User: What chemical problem does this site on a thioesterase domain-containing protein from Comamonadaceae pose for a binder?

Advisor: It mixes greasy side chains on helices and strands with charged ones, several on loops. A binder has to cover the nonpolar surface without stranding charges away from water or a partner. Every structure and binding effect discussed here is computed rather than measured.

User: The target sequence is: MQGGTTVNDVAIPEGFRLHVHKGASYFQTLGDLYVRERPDGLVVIGLYVSPQHCNRLGIPHGGMLATLADTALGMGLHLARRTRATMVTVNLSLDYLAAAKVGEWLEAHVTPRRLGRQLAFGDCVLRVGEREVLRATGIFSVVSRAAHVTESDG

The starting design, an 88-residue minibinder, is: MSERLRRQLEEVEEIIREVFRERGLDRLEGYAVVFGKLLARQAVEDGKSPDDAAEDIIMFNQFFFGVPEEDLAELRRRLKELFYRYAQ

Here is the predicted structure of the unmutated complex.
Amino acid sequence: MQGGTTVNDVAIPEGFRLHVHKGASYFQTLGDLYVRERPDGLVVIGLYVSPQHCNRLGIPHGGMLATLADTALGMGLHLARRTRATMVTVNLSLDYLAAAKVGEWLEAHVTPRRLGRQLAFGDCVLRVGEREVLRATGIFSVVSRAAHVTESDG
Amino acid sequence: MSERLRRQLEEVEEIIREVFRERGLDRLEGYAVVFGKLLARQAVEDGKSPDDAAEDIIMFNQFFFGVPEEDLAELRRRLKELFYRYAQ
Repeated sequence: MQGGTTVNDVAIPEGFRLHVHKGASYFQTLGDLYVRERPDGLVVIGLYVSPQHCNRLGIPHGGMLATLADTALGMGLHLARRTRATMVTVNLSLDYLAAAKVGEWLEAHVTPRRLGRQLAFGDCVLRVGEREVLRATGIFSVVSRAAHVTESDG
Repeated sequence: MSERLRRQLEEVEEIIREVFRERGLDRLEGYAVVFGKLLARQAVEDGKSPDDAAEDIIMFNQFFFGVPEEDLAELRRRLKELFYRYAQ
């Protein structure tokens, strides 16, 4: 598919679609995320740093970086756990190591550290190429489990 | 990956894309496909029941993408049908 002119011609600008605001997840405040499968069955989450993420100097807000790390950890630890469970963040510790800038490709890389029945622990690194922008340690609590997941497999 | 599993995951993808487009969730479609296929593969590898396999995908979309239950009912139905067919 060449440029964006192959979409059906409608009155609205090319490439736009009426977006019903379904799915009120905070993760959507990050804009477009890209996901790549890892050989170990986890994912790498990437995005282009955009002006909406940044202050006037083109430097991403620390809260945006925290949101990306928390999102990546939540999804990554869920996938690594392999048992369906609702988990919530209990602790997110962040070290801001270097600046990212508008236009750069930022990736979130999660390493599960411990997957317990009640708590999950993981690390996340946000990086632009080899430059580590942020390191995070996350602790997540299992707050609910589907009943048929826990007892029927016994 | 076996050819049977590859076909099963392709059907998972097709179902997700069709339902998400019908429910006006186009912006989430790509995410739902990636994670849905990963979760389906995990469910097959781990020997989960067809019901559990479907619920893994439904719960992920509810929790991480905030998709309301009413928009996932058709997905649940079609995924259960698919997983039961491949479990035979």

How do they meet?

Advisor: In the model, the binder's second and third helices supply most of the contacts. Their hydrophobic side chains cover the target's F27, V35, V43, M75, H78 and L79, while acidic ones meet its R82 and R84. Each mutant is compared with the parent, meaning the best design so far, and mutations always refer to the binder.

User: Is L39V likely to hurt the interaction with the target?

Advisor: Yes, it likely hurts it badly. L39, on the binder's second helix, rests against the target's L79, and with valine there the complex can no longer be modelled reliably. Valine is shorter and less suited to a helix, so it may fail to reach L79 or may unsettle the binder itself. The parent keeps leucine.

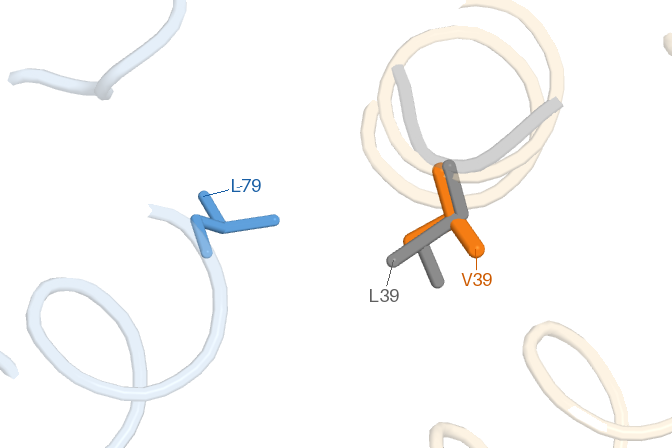
L39V near the target's L79, overlaid on the parent's pose, with the old side chain gray, the new one orange and target residues blue. Only one of the repeated predictions is pictured each time, with dashes for its possible hydrogen bonds; the description keeps to bonds found in a majority of the models.

User: Explain what D46S does to binding.

Advisor: It is predicted to impair binding severely. D46, also on the second helix, forms a salt bridge with the target's R82, and the mutant finds no convincing binding arrangement. Serine can hydrogen-bond but has no charge, which suggests that the neighboring E45, also paired with R82, is not enough alone. D46 stays.

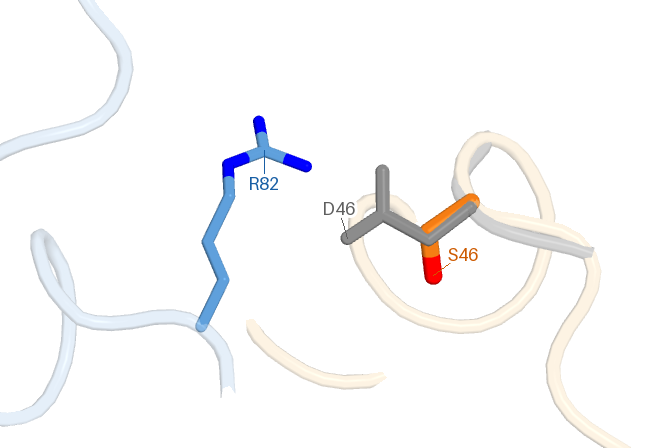
D46S overlaid on the parent's pose, beside the target's R82.

User: Is F35W a gain, a loss or neutral?

Advisor: A large predicted loss. The binder's F35 sits between the target's strand residues V35 and V43 and its helix residues M75 and L79. With tryptophan, no trustworthy placement emerges. The larger ring probably doesn't fit that hydrophobic space, so phenylalanine is retained.

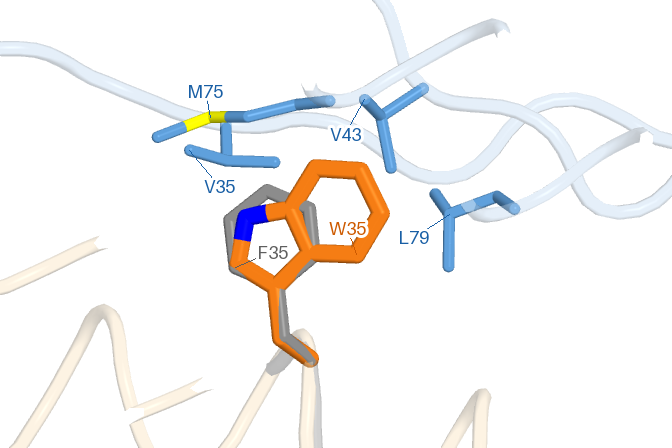
F35W superimposed on the parent's pose, among the target's V35, V43, M75 and L79.

User: Sort Q42F+M59F: stronger binder, weaker binder or no change?

Advisor: A stronger binder, by prediction. On the second helix, Q42 hydrogen-bonds to the backbone of the target's L79 and leans on R82. F42 gives up that bond but lies against G41, L79 and R82. On the third helix, F59 meets the same target residues as methionine: H78, R84 and A85.

Nearby, the binder's L38 reaches G41 and its F60 trades M75 for L79, while F64 loses a backbone hydrogen bond to the target's S25 and D71 sits less closely against K22. Flat, rigid rings plausibly cover this surface better than flexible chains, but neither mutation can be credited separately. This mutant becomes the parent.

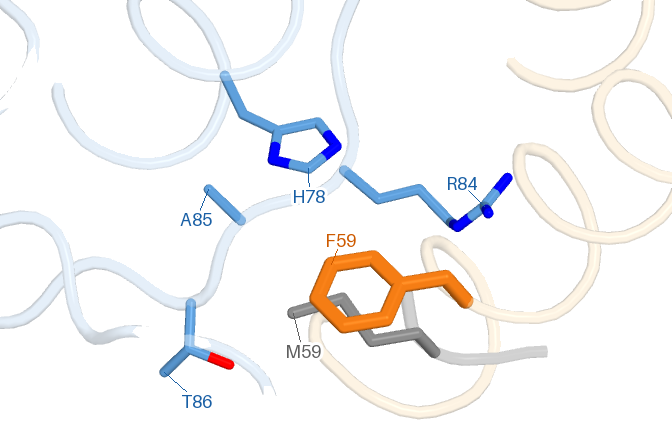
M59F with the target's H78, R84, A85 and T86.

User: Would F59E+F63W hurt the interaction?

Advisor: Yes, it is expected to hurt it greatly. E59 still touches the target's R84 and hydrogen-bonds to the backbone of A85, but leaves H78. One turn along the third helix, W63 keeps phenylalanine's contact with the target's T86 and adds V88. The S25 bond and closer K22 contact also return. A carboxylate replacing a hydrophobic ring may be costly to bury, though the tryptophan could also be responsible. Neither is kept.

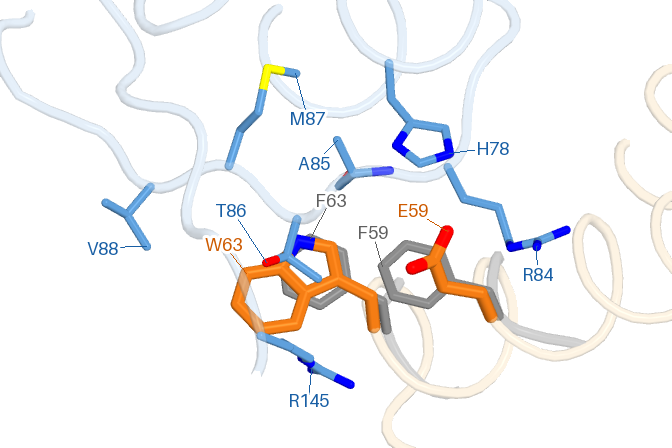
F59E+F63W near the target's H78, R84, A85, T86 and V88.

User: What does V34F do to binding?

Advisor: It enhances predicted binding. The binder's V34, on the second helix, only grazes the target's R17 and V35. Phenylalanine spreads across the strand residues V35, R36, E37 and V43, although the binder's L38 loses touch with G41. The longer hydrophobic side chain seems to close a gap that valine leaves open. The parent now carries Q42F+M59F+V34F.

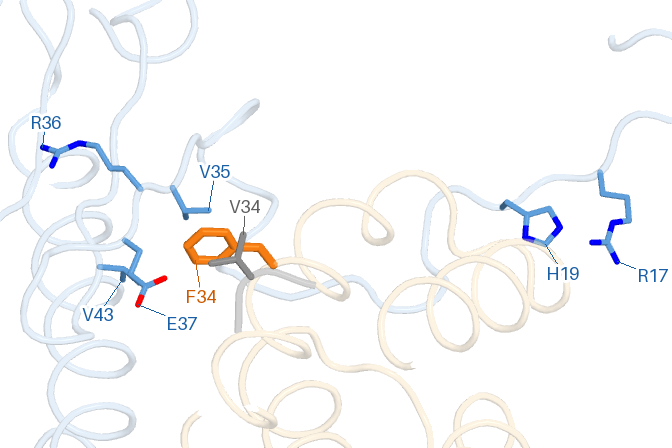
V34F beside the target's R17, V35, R36, E37 and V43.

User: Label F34L+E69M as gain, loss or neutral.

Advisor: Neutral in the predictions. L34 keeps only the contact with the target's V35, which the binder's Y31 now also reaches. On the fourth helix, E69 just brushes the target's E151, and M69 has no lasting partner. The shrunken footprint doesn't explain the unchanged result. Leucine may be long enough, or removing an acid near E151 may offset a loss. The parent is unchanged.

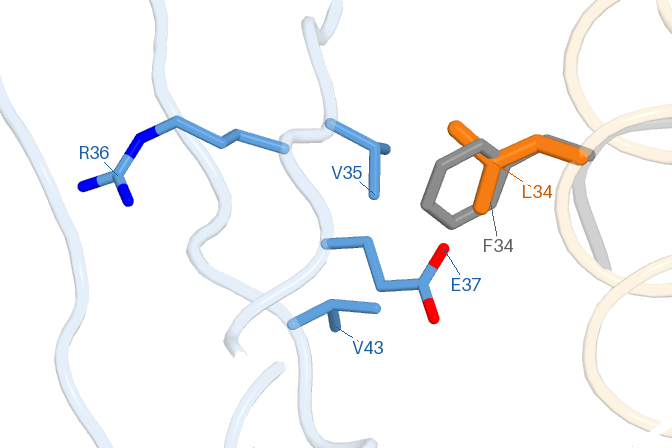
F34L with the target's V35, R36, E37 and V43.

User: Which bin does F63I fall into: stronger, weaker or no change?

Advisor: No appreciable change is predicted. The binder's F63 rests on the target's T86, whereas isoleucine hardly reaches it. That contact apparently contributes little, but with nothing gained, F63 stays.

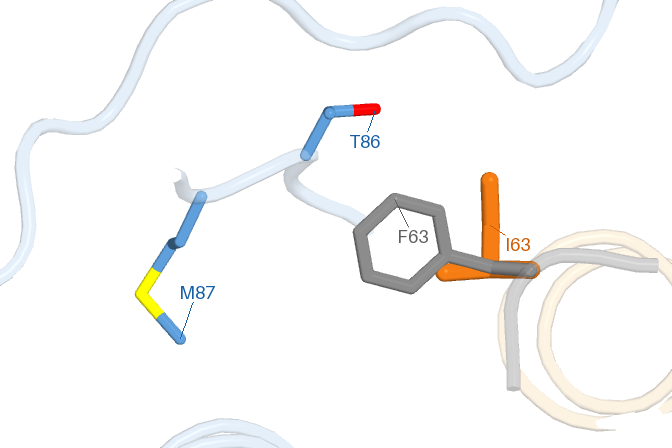
F63I next to the target's T86 and M87.

User: Is F42Y likely to harm the interaction?

Advisor: No, it probably stays about the same. In the current parent, F42 lies against the target's G41 and R82. Tyrosine keeps R82, touches L79 and hydrogen-bonds to the backbone of G41. A new hydrogen bond replaces bonds to water, which may be why it brings no net benefit. The parent keeps F42.

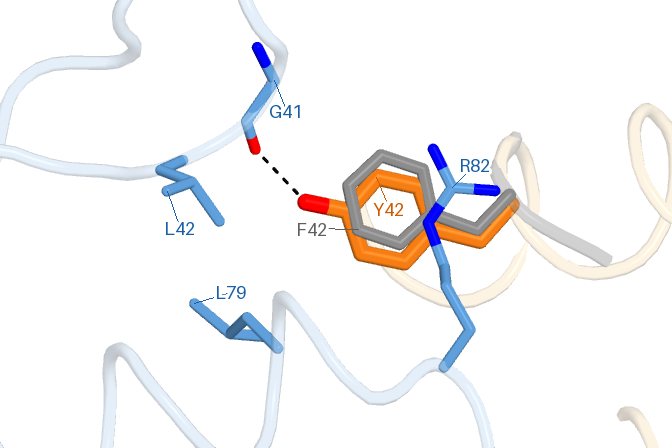
F42Y among the target's G41, L42, L79 and R82.

User: Explain the effect of R41P on binding.

Advisor: It sharply impairs modelled binding. The binder's R41 forms a salt bridge with the target's E37, and the proline mutant yields no dependable complex. Proline removes the charge and also lacks the backbone NH that the second helix needs. Either could matter, so this doesn't measure the salt bridge's worth. R41 remains.

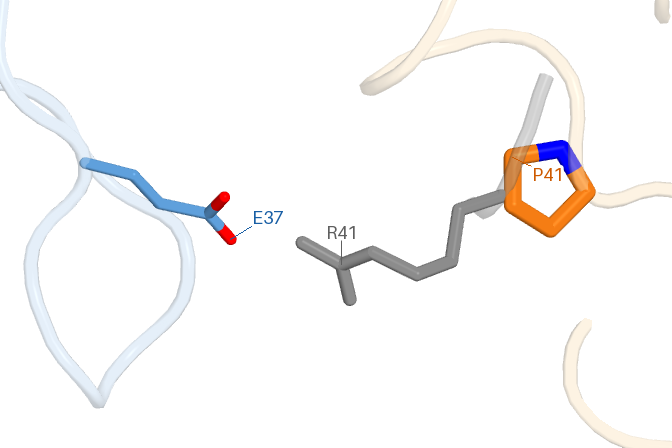
R41P placed on the parent's pose, facing the target's E37.

User: Gain, loss or neutral for E55K+F60A?

Advisor: A heavy computed loss. Both lie on the third helix. E55 rests against the target's R84, and lysine keeps that contact while bringing positive charges together. F60 covers the target's H78 and L79, which alanine cannot hold, and the binder's F64 picks up L79 while leaving G74. Repulsion and an unfilled space are both plausible causes, and this pair cannot separate them. Both mutations are dropped.

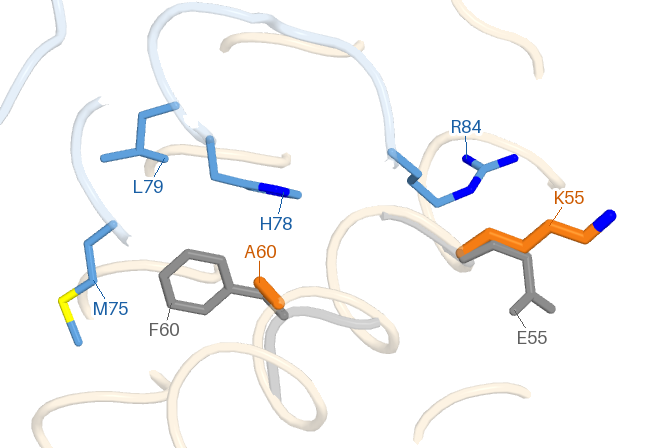
E55K+F60A with the target's M75, H78, L79 and R84.

User: Does F65Y make a stronger binder, a weaker one or neither?

Advisor: Neither, as far as the predictions show. F65, on the third helix, touches the target's F27 and M75, and tyrosine retains only F27. The binder settles a little differently, with its Y31 reaching the target's H19 and its D71 losing the salt bridge to K22. These changes may roughly cancel. F65 is retained.

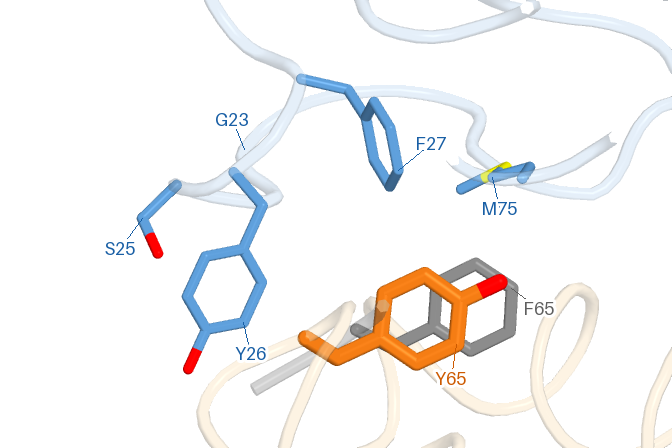
F65Y near the target's S25, Y26, F27 and M75.

User: Should F42Y+F64Y hurt the interaction?

Advisor: Yes, it likely does. Y42 makes the same contacts as before. On the third helix, Y64 keeps phenylalanine's contacts with the target's G74, M75 and H78, adds a hydrogen bond to the G74 backbone, and bonds to S25 through its own backbone. Since F42Y alone is neutral, F64Y is the likelier cause. The added bonds don't explain a loss, but burying a hydroxyl against the target's helix may cost more than they repay. The parent stands.

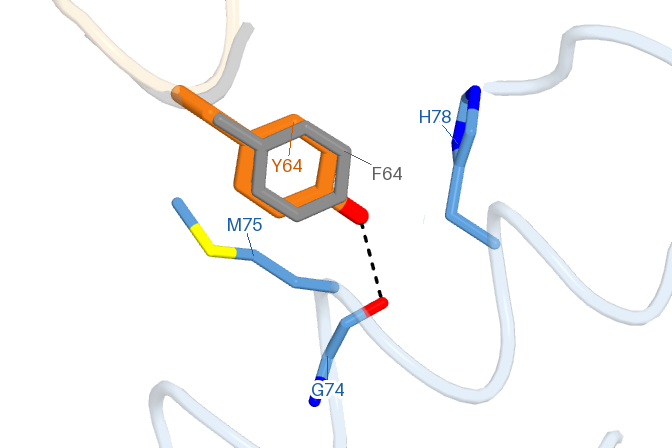
F64Y against the target's G74, M75 and H78.

User: What does Y31I+P68E do to binding?

Advisor: It leaves predicted binding essentially unchanged. Y31, on the second helix, touches the target's F27 and L33 and hydrogen-bonds to the L33 backbone. Isoleucine exchanges all that for contact with the target's V35. In a binder loop, P68 skims the target's G23, and glutamate makes no persistent contact. The tyrosine's interactions look replaceable, at least in this pairing. Neither mutation is carried forward.

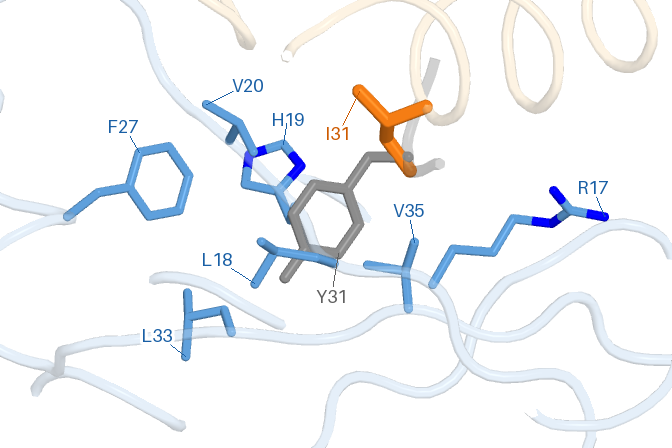
Y31I with the target's H19, F27, L33 and V35.

User: How would you label L25F+F35M: gain, loss or neutral?

Advisor: Loss, and the predicted drop is large. In the loop before the second helix, F25 touches the target's K22 just as leucine does. M35 keeps the target's L79 but lets go of V35 and V43. The binder also repositions: its L28 meets V20, its Y31 leaves L33 for H19 and V35, and its F65 leaves F27. Together with F35W, this suggests that position 35 needs phenylalanine's shape, though L25F may share the blame. The parent keeps L25 and F35.

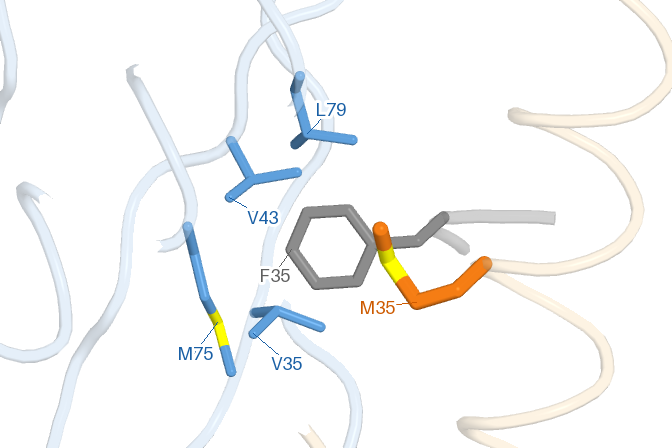
F35M among the target's V35, V43, M75 and L79.

User: Sort D56G: stronger, weaker or no change?

Advisor: A weaker binder, in the model. D56, on the third helix, forms a salt bridge with the target's R84, which glycine scarcely touches. The binder's D52 also loses its backbone hydrogen bond to R84, and its F60 loses L79. The missing charge and a more flexible helix could both contribute. D56 stays.

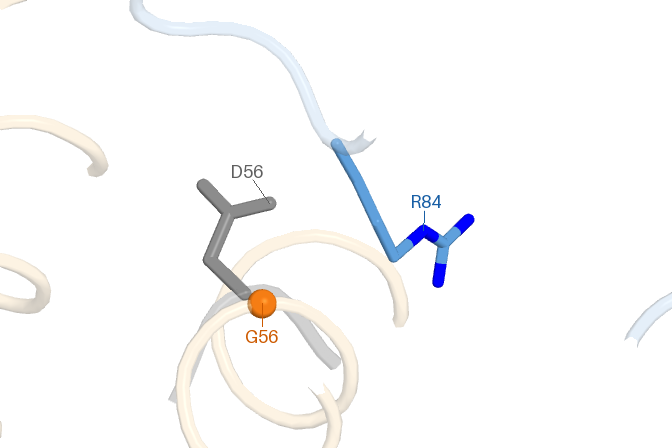
D56G beside the target's R84.

User: Which design comes out best overall?

Advisor: The one carrying V34F+Q42F+M59F. Its interface is modelled with confidence, and it is predicted to bind far better than the starting design.

Its sequence is: MSERLRRQLEEVEEIIREVFRERGLDRLEGYAVFFGKLLARFAVEDGKSPDDAAEDIIFFNQFFFGVPEEDLAELRRRLKELFYRYAQ

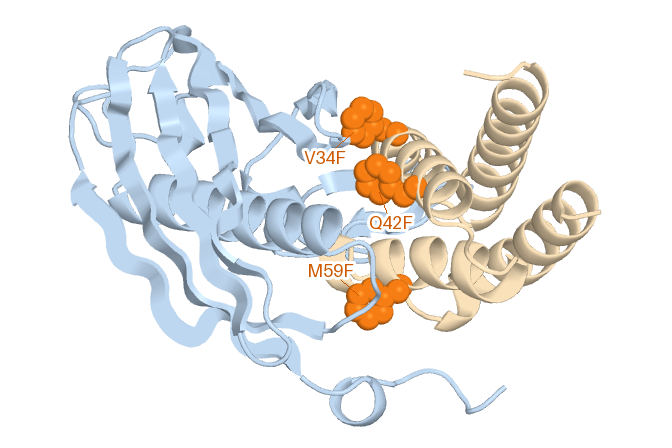
The final complex, with the target pale blue, the binder pale orange and the side chains that differ from the start as orange spheres.

User: What does this target want from a binder?

Advisor: The predictions favor a closely fitted hydrophobic center. That means binder F35 and L39 around the target's L79, F64 against its G74, M75 and H78, and probably F60 beside them. They also favor a hydrophobic side chain larger than valine at binder position 34, over the target's strands, and aromatic rings at 42 and 59, which help as a pair.

Around that center, they favor acids at binder positions 46 and 56 for the target's R82 and R84, and a helix-compatible residue at 41, where arginine pairs with E37. Binder positions 31, 63 and 65 appear more forgiving.

They disfavor resizing the side chains at 35 and 39, adding a hydroxyl at 64, and putting proline or glycine into the contact helices. On less direct evidence, they also disfavor an acid at 59 and a positive charge beside the target's R84. Extra hydrogen bonds alone bring no predicted gain in these mutants.